The target is translation initiation factor 6, or possibly one domain of it, a protein that binds the large ribosomal subunit. The site combines a helix, a short strand and neighboring loops, with acidic side chains bordering a surface rich in proline, valine and methionine.

Target sequence: MPIDTVDIFGSDQAGIHLASVGNVLFHPPELPEPTVEILETCLELELHPITIGGSSLVGALVCGNSRGIAVADIANESDIDQLTAYGDVVVMEGGVNTAGNLLVVNEQGAVASPSIPHEGLEILAEVLAVDVVSTTVAGQDVVGSLAVANDQGVLLHPDVTPDEAMLIEEVLGVPPMVGTVSFGSPYVGAGVCASNKGAISGTQTTGPELNRIEDALGFL

The binder is an 86-residue minibinder that meets this site with two helices.

Starting sequence: NNSIDGNGLTPEERKKKENKIKILLEMLMYALDRIEQALMFIRKYLKEGKPENKEKIIEQVKIVIKYSKRAVELIKEILEILKQLS

The two are predicted to dock like this:
């Protein structure tokens, strides 16, 4: 099934807990067996349980593609060692550096928060092995919370500007659509975790919202 | 061929503007879908006639207003680009 719903630790924000990176799903440990089964069946990714600096908010703290991984600086050595099994790792600079909230990444490109300095963009481009371009989404800096992408499409905050959507399409190489999750939330990156095979959102996500997520991410 | 056309556009610039129209149309279709959905809820709540639905109706009317304004903005931008292409 290319789309399913599950709440993780009682939260309907699947995207802040789950990081889809290349062929791997990084997820918090100690999920109930029925939840793990849904994730495995829907996303068709290798599951790797992990915390980042002891936090279960893995999707907000980690992002990347098949070549490289960006992680928040609260990651400890053990966390980083585990991540290096799947690609080159860059630890984000600064005090607040939730990589998953700041970046939208696929195998073609990456869109980055304007809050990331130019030097950081250069390092990210090297590690992710794609071009990295800075922009807002709907005028906001936390672009990873406002967009969810795979290699087939990108779903964006409904208030995205046409110019932002054009740039995102050019950089990620996939067509954009707009939509909501969890009964009207525009924070589709926080609410959705996607692979090239499926997507997961919280249980409050409506049938019309699920259908639009499927359409945007290339499952229809 | 990088020659400009009669409007001062290279083939690359023309294709980029045509692609922008496609994105604008997708966004417009979404706005219209949201307006239609909101109107269907308003009609449902009015048919039910319950006093507690007043707040729900007002919320749906706000959605209609928001997406009507956005639809007009998107249509104006499409028209402007079409003028640049003609």
């Amino acid at each position: 099934m290319p789309i399913d719903t599950v709440d993780i630790f009682g939260s309907d924000q699947a995207g802040i807990h789950l990081a889809s990176v290349g062929n791997v799903l990084f997820h918090p440990p100690e999920l109930p067996e029925p939840t793990v089964e849904i994730l495995e069946t829907c996303l068709e990714l290798e599951l790797h349980p992990i915390t980042i600096g002891g936090s279960s908010l893995v999707g907000a703290l980690v992002c990347g593609n098949s070549r490289g991984i960006a992680v928040a600086d609260i990651a400890n050595e053990s966390d980083i060692d585990q991540l290096t099994a799947y690609g080159d790792v860059v630890v984000m600079e600064g005090g607040v550096n939730t990589a998953g909230n700041l970046l939208v990444v696929n195998e073609q490109g990456a869109v980055a928060s304007p809050s990331i300095p130019h030097e950081g963009l250069e390092i990210l481009a090297e590690v992710l092995a794609v071009d990295v371009v800075s922009t807002t989404v709907a005028g906001q800096d936390v672009v990873g919370s406002l967009a969810v992408a795979n290699d087939q499409g990108v779903l964006l905050h409904p208030d995205v500007t046409p110019d932002e959507a054009m740039l995102i399409e050019e950089v990620l190489g996939v067509p954009p659509m707009v939509g909501t999750v969890s009964f009207g939330s525009p924070y589709v990156g926080a609410g959705v975790c996607a692979s090239n095979k499926g997507a997961i959102s919280g249980t409050q996500t409506t049938g019309p919202e699920l259908n639009r997520i499927e359409d945007a991410l290339g499952f229809l | 061929n990088n020659s400009i056309d009669g409007n001062g556009l290279t083939p690359e610039e023309r294709k980029k503007k045509e692609n922008k129209i496609k994105i604008l149309l997708e966004m417009l279709m979404y706005a219209l879908d949201r307006i239609e959905q909101a109107l269907m809820f308003i009609r449902k709540y009015l048919k039910e006639g319950k006093p507690e639905n007043k707040e729900k109706i007002i919320e749906q009317v706000k959605i209609v207003i928001k997406y009507s304004k956005r639809a007009v903005e998107l249509i104006k931008e499409i028209l402007e680009i079409l003028k640049q292409l003609s």

Initially, binder helix 1 lays Ile23, Leu24, Met27 and Tyr30 across the surface around target Pro162, Pro176 and Val178, while its Lys20 pairs with target Asp163. From helix 2, Lys66 and Arg70 reach the target loop around Asp159. All structures are computed, and each outcome reflects how a structure predictor scores the variant's interface, not a measurement.

## Candidate 1

Met27→Leu + Tyr67→His + Leu74→Ala is inferior to the starting design by the score and is not kept. Leu27 still touches target Pro162 but exchanges Val160 for Val178, while His67 and Ala74 give up marginal contacts. Binder Arg70 loses its hydrogen bonds to the target backbone and takes over the Asp159 salt bridge from Lys66. The cost could lie in either the packing or this polar rearrangement.

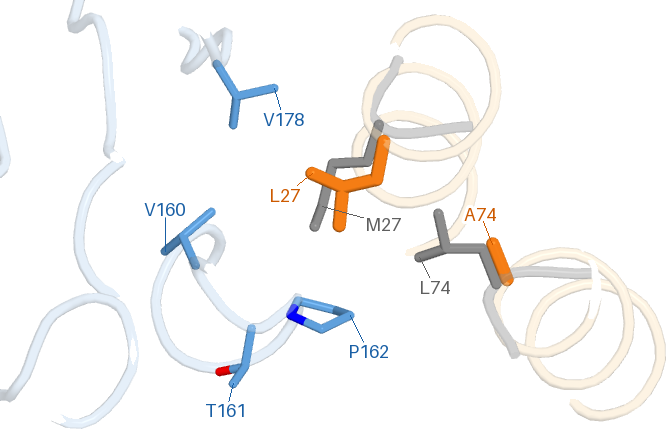
Met27→Leu and Leu74→Ala are shown near target Val160, Pro162 and Val178, with old side chains gray, new ones orange and target residues blue. Dashes in these pictures mark polar contacts in a single prediction; the description keeps to bonds found in a majority of the models.

## Candidate 2

Ile23→Thr is predicted to be very harmful, so the starting design stays. Binder Ile23 rests against target Ala165, Met166 and Pro176, between the helix and the strand. With threonine, the binder cannot be placed reliably. A smaller side chain bearing a hydroxyl probably covers this nonpolar patch poorly.

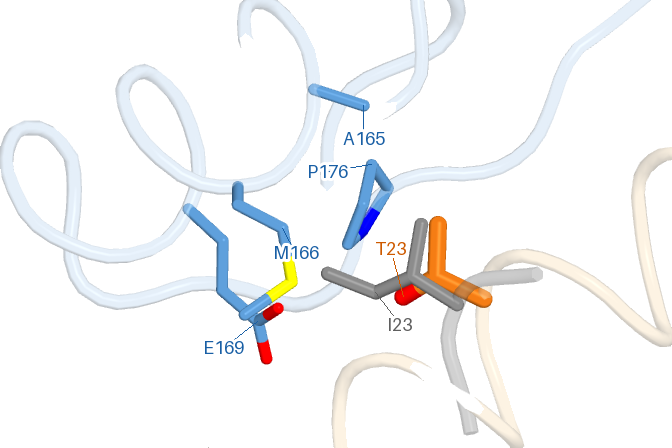
Ile23→Thr is shown beside target Ala165, Met166, Glu169 and Pro176.

## Candidate 3

With Lys16→Arg + Lys22→Arg + Tyr30→Phe, the design is expected to be a stronger binder and becomes the best design so far. Arg16 settles against target Met166, which the lysine only grazed, and Arg22 gains a salt bridge to target Glu169. Phe30 keeps the tyrosine's contacts with target Pro158, Val178, Gly179 and Arg212, suggesting that the hydroxyl is dispensable. Elsewhere, binder Phe41 meets target Phe183, Asn19 loses its hydrogen bond to Glu169, and Glu77 no longer sits near the like-charged target Asp163. No single change can be credited.

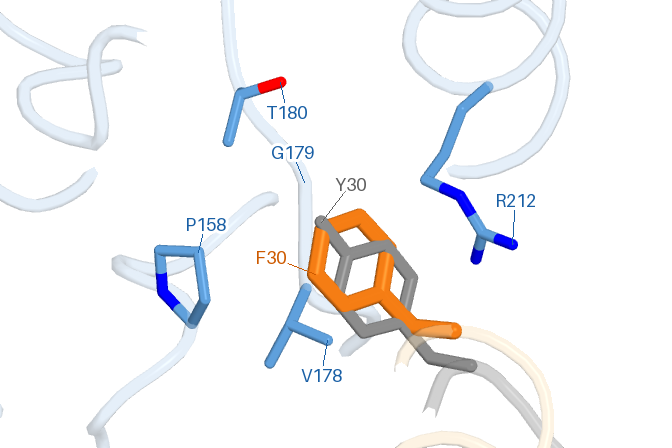
Tyr30→Phe is shown with target Pro158, Val178, Gly179, Thr180 and Arg212.

## Candidate 4

Arg16→Tyr + Ile23→Trp + Met27→Ile + Arg70→Trp is far inferior by the score and is dropped. No dependable binding arrangement emerges, so the new contacts are unknown. Tryptophan may be too bulky for the space that binder Ile23 occupies, and at position 70 it is unlikely to reproduce arginine's hydrogen bonds to the target backbone.

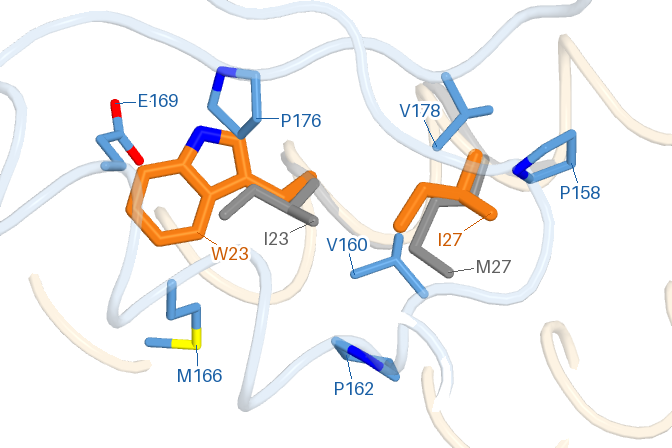
Ile23→Trp and Met27→Ile are overlaid on the earlier design's pose near target Val160, Pro162, Met166 and Pro176.

## Candidate 5

A much weaker binder is expected from Lys20→Tyr + Arg22→Tyr + Phe30→Ile, which is also set aside. The binder's position again becomes uncertain. The changes remove the positive partners of target Asp163 and Glu169 along with the ring lying over Gly179, and any of these losses could matter.

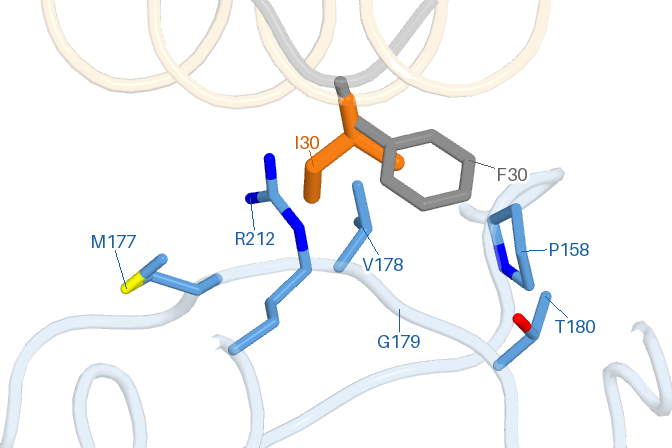
Phe30→Ile is overlaid on the earlier design's pose beside target Pro158, Val178, Gly179 and Arg212.

## Candidate 6

Arg22→Ser + Phe30→Trp + Asp33→Asn + Glu77→Asp is predicted to be harmful and is not retained. Trp30 extends the ring's contacts to target Thr180, and Asp77 remains peripheral. However, Ser22 loses the salt bridge to target Glu169, and Asn33 loses the one to Arg212. Binder Asn19 and Glu26 pick up those respective partners, apparently without making up the difference.

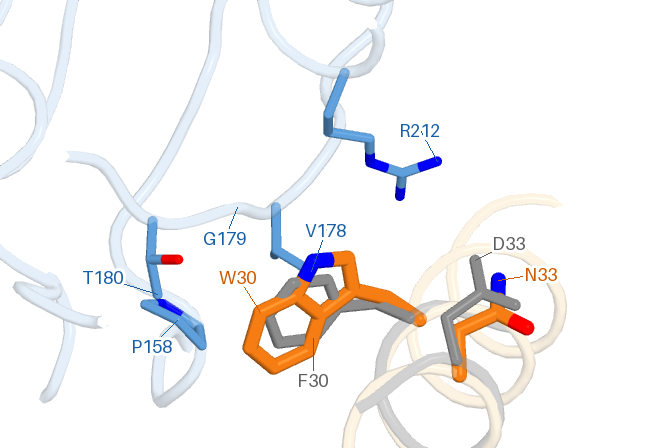
Phe30→Trp and Asp33→Asn appear with target Pro158, Gly179, Thr180 and Arg212.

## Candidate 7

On its own, Ile23→Trp is far inferior by the score, leaving candidate 3 as the best design so far. Isoleucine's fit against target Ala165, Met166 and Pro176 gives way to a complex that cannot be modelled with confidence. Together with the threonine result, this suggests that the patch selects for both moderate size and nonpolar character.

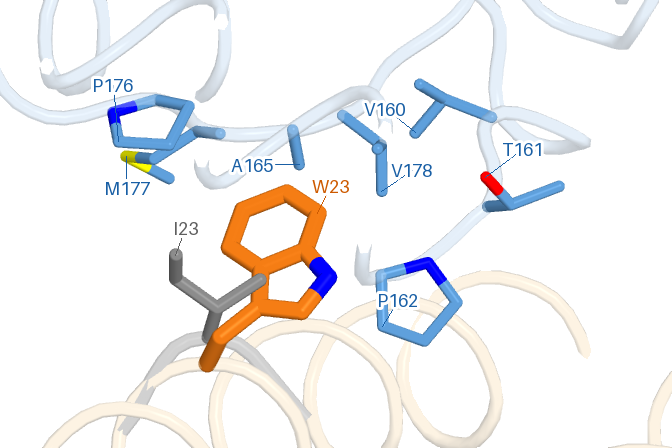
Ile23→Trp is shown among target Val160, Pro162, Ala165, Pro176 and Val178.

## Candidate 8

The combination Arg16→His + Tyr67→Arg + Arg70→Tyr is predicted to be very harmful and is discarded. His16 still lies against target Met166. Arg67 forms a salt bridge with target Asp159, but binder Lys66 loses its own, so the pairing merely moves. Tyr70 only brushes the target loop where arginine donated hydrogen bonds to Pro158 and Val160. A looser hold on this loop may contribute.

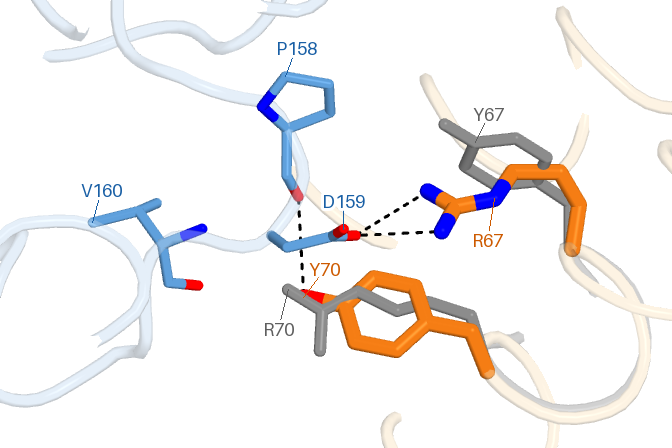
Arg70→Tyr and Tyr67→Arg are shown beside target Pro158, Asp159 and Val160.

## Candidate 9

Asn19→Arg is predicted to be helpful and is carried forward. In the preceding best design, Asn19 has no stable contact. Arginine reaches along target Met166 and Glu169 and forms a salt bridge with Glu170. Its length and positive charge probably suit a helix that presents methionine beside acidic residues, and here the gain belongs to a single change.

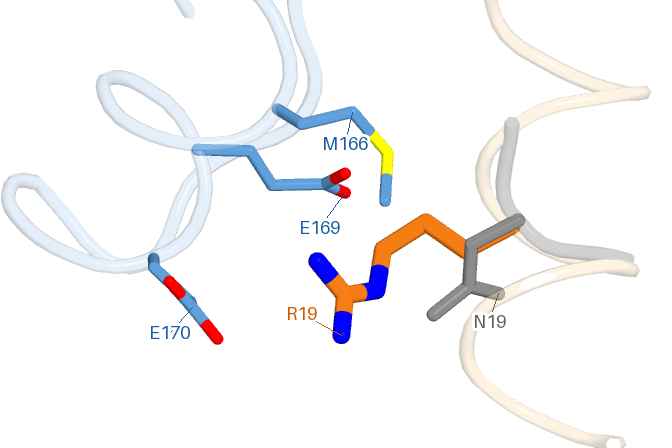
Asn19→Arg appears with target Met166, Glu169 and Glu170.

## Candidate 10

Glu26→Asp + Leu32→Phe + Phe41→Tyr + Val72→Pro is superior by the score and becomes the best design so far. Where Glu26 only grazes target Met177, Asp26 lies against it, hydrogen-bonds to the Val178 backbone and pairs with Arg212. The shorter acid plausibly fits closer to the strand. Binder Met27 adds target Val178, Gln37 reaches Pro208, and Tyr41 stays on Phe183.

Binder Arg70 loses its backbone hydrogen bonds, so these appear not to be essential. Phe32 and Pro72 make no lasting target contact, and since proline usually strains a helix, its retention is no evidence that it helps.

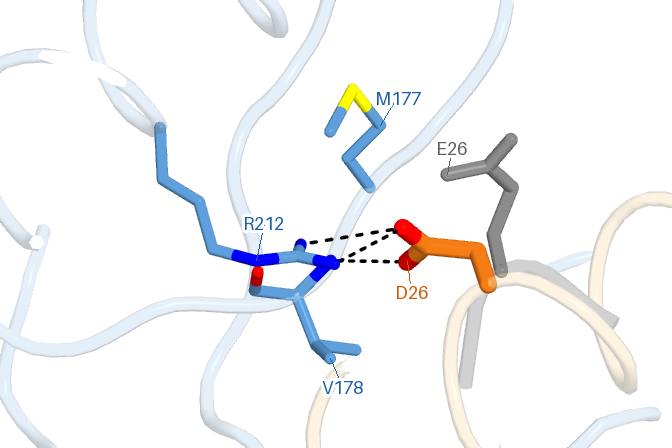
Glu26→Asp is shown with target Met177, Val178 and Arg212.

## Candidate 11

Asp26→Trp + Lys66→Thr + Glu77→Thr is expected to give a much weaker binder and is not adopted. Trp26 still touches target Met177 but loses the hydrogen bond to Val178 and the salt bridge to Arg212. Thr66 releases target Asp159, which binder Arg70 takes up, and Thr77 gives up only a faint contact. The lost polar interactions at position 26 are a likely, though not isolated, cause.

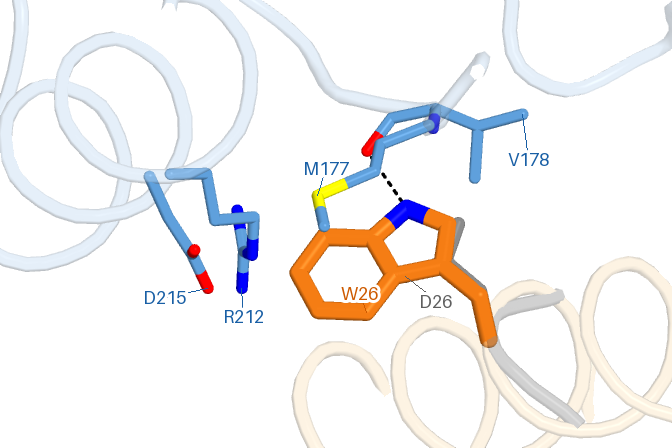
Asp26→Trp is shown near target Met177, Val178, Arg212 and Asp215.

## Candidate 12

By the score, Ile23→Phe + Phe30→Leu + Tyr41→Val + Tyr67→Gly is far inferior, and it is dropped. Phe23 spreads onto target Val160, Pro162, Met177 and Val178 but leaves Met166, while binder Met27 loses Pro162. Leu30 and Val41 retain most of their predecessors' partners, Gly67 has none, and binder Gln37 shifts from target Pro208 to Phe183. The ring at 23 may disturb neighboring packing, and glycine may destabilize helix 2. Touching more target residues need not mean fitting better.

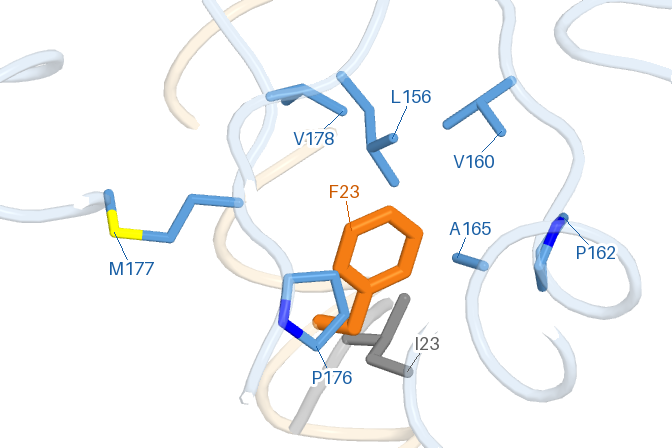
Ile23→Phe appears among target Val160, Pro162, Ala165, Pro176, Met177 and Val178.

## Candidate 13

Arg22→Lys + Phe30→Tyr + Gln37→Phe is predicted to be harmful, so the best design so far stands. Despite its charge, Lys22 does not hold the salt bridge to target Glu169. Tyr30 loses target Thr180, while Phe37 keeps Pro208. Two of these changes reverse parts of candidate 3, which supports arginine at 22 or phenylalanine at 30, although Phe37 may also contribute.

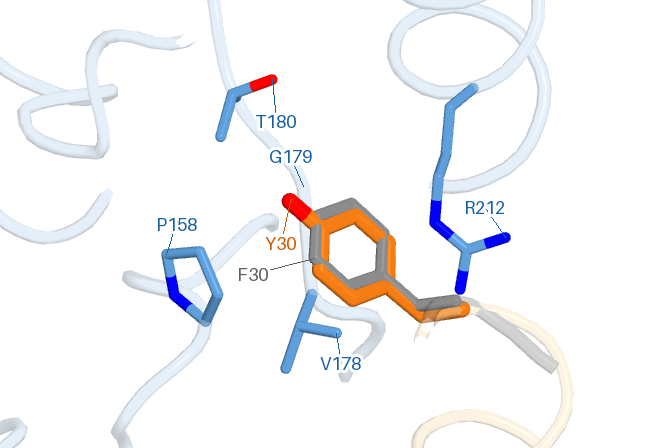
Phe30→Tyr is shown against target Pro158, Val178, Gly179, Thr180 and Arg212.

## Candidate 14

With Arg16→His + Arg19→Tyr + Arg22→Tyr + Tyr41→Ile, a far weaker binder is expected, and none of the changes is kept. Much of the packing survives: His16 touches target Met166, Tyr19 touches Glu169 and Pro176, and Ile41 touches Phe183. The salt bridges from binder Arg16 to target Glu170 and from Arg22 to Glu169 disappear. This suggests that neutral rings cannot replace positive charge along the acidic helix.

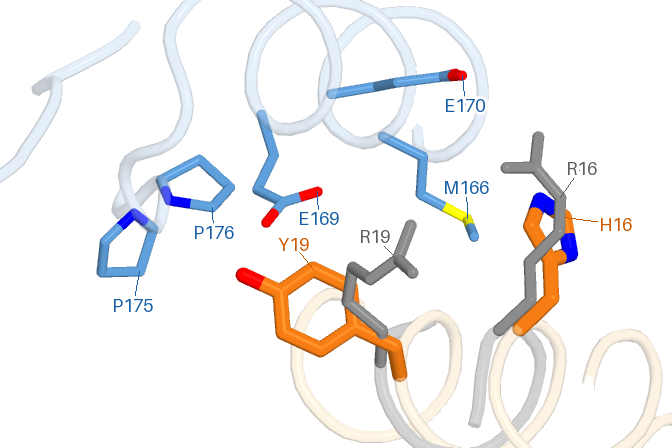
Arg19→Tyr and Arg16→His are shown with target Met166, Glu169, Glu170 and Pro176.

## Candidate 15

Gln60→Leu is predicted to be harmless, scoring about the same, and is not carried forward. Binder Gln60 only skims target Phe183 and leucine makes no stable contact, as fits a position at the edge of the interface.

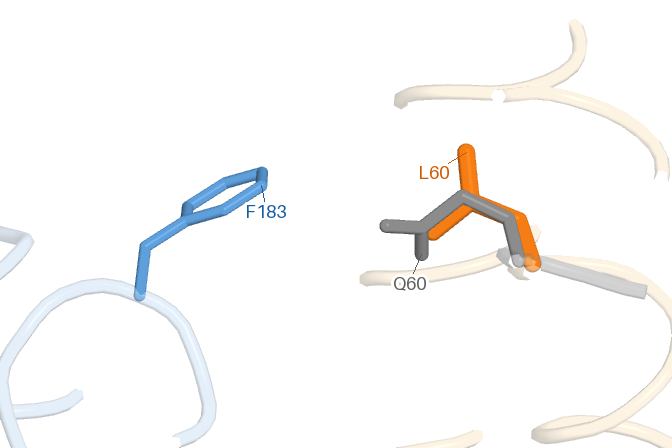
Gln60→Leu is shown near target Phe183.

## The final design

Candidate 10 is the best overall, far superior to the start by the score and with a confidently predicted interface. It carries Lys16→Arg + Asn19→Arg + Lys22→Arg + Glu26→Asp + Tyr30→Phe + Leu32→Phe + Phe41→Tyr + Val72→Pro.

Final sequence: NNSIDGNGLTPEERKRKERKIRILLDMLMFAFDRIEQALMYIRKYLKEGKPENKEKIIEQVKIVIKYSKRAPELIKEILEILKQLS

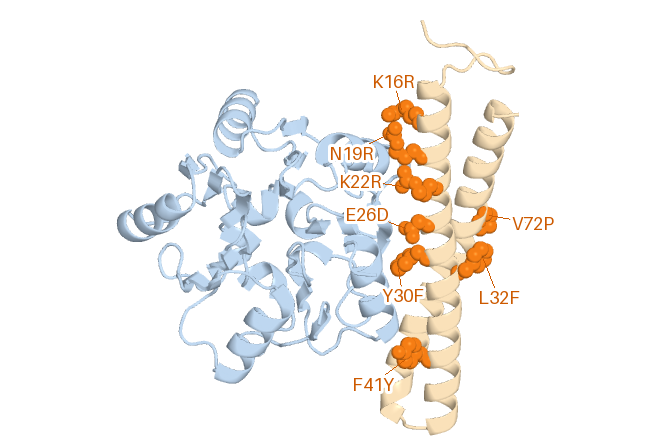
The final complex shows the target in pale blue and the binder in pale orange, with side chains that differ from the start as orange spheres.

## What this target wants from a binder

The predictions favor a closely fitted nonpolar center on binder helix 1. Ile23 sits against target Ala165, Met166 and Pro176, Leu24 and Met27 cover Pro162, and Phe30 lies between Pro158 and Arg212. Binder Gln37 and Tyr41 extend the interface to target Pro208 and Phe183.

Around this center, they favor complementary charges: arginines at binder positions 16, 19 and 22 facing target Met166, Glu169 and Glu170, and lysines at 20 and 66 for Asp163 and Asp159. A short acid at binder position 26 serves both target Arg212 and the Val178 backbone.

They disfavor a small polar or very bulky residue at 23, neutral replacements for the charged partners, and substitutes for Phe30. Ile23 and Arg19 have the firmest support because single changes test them, while the other preferences are inferred from combined changes or modelled contacts.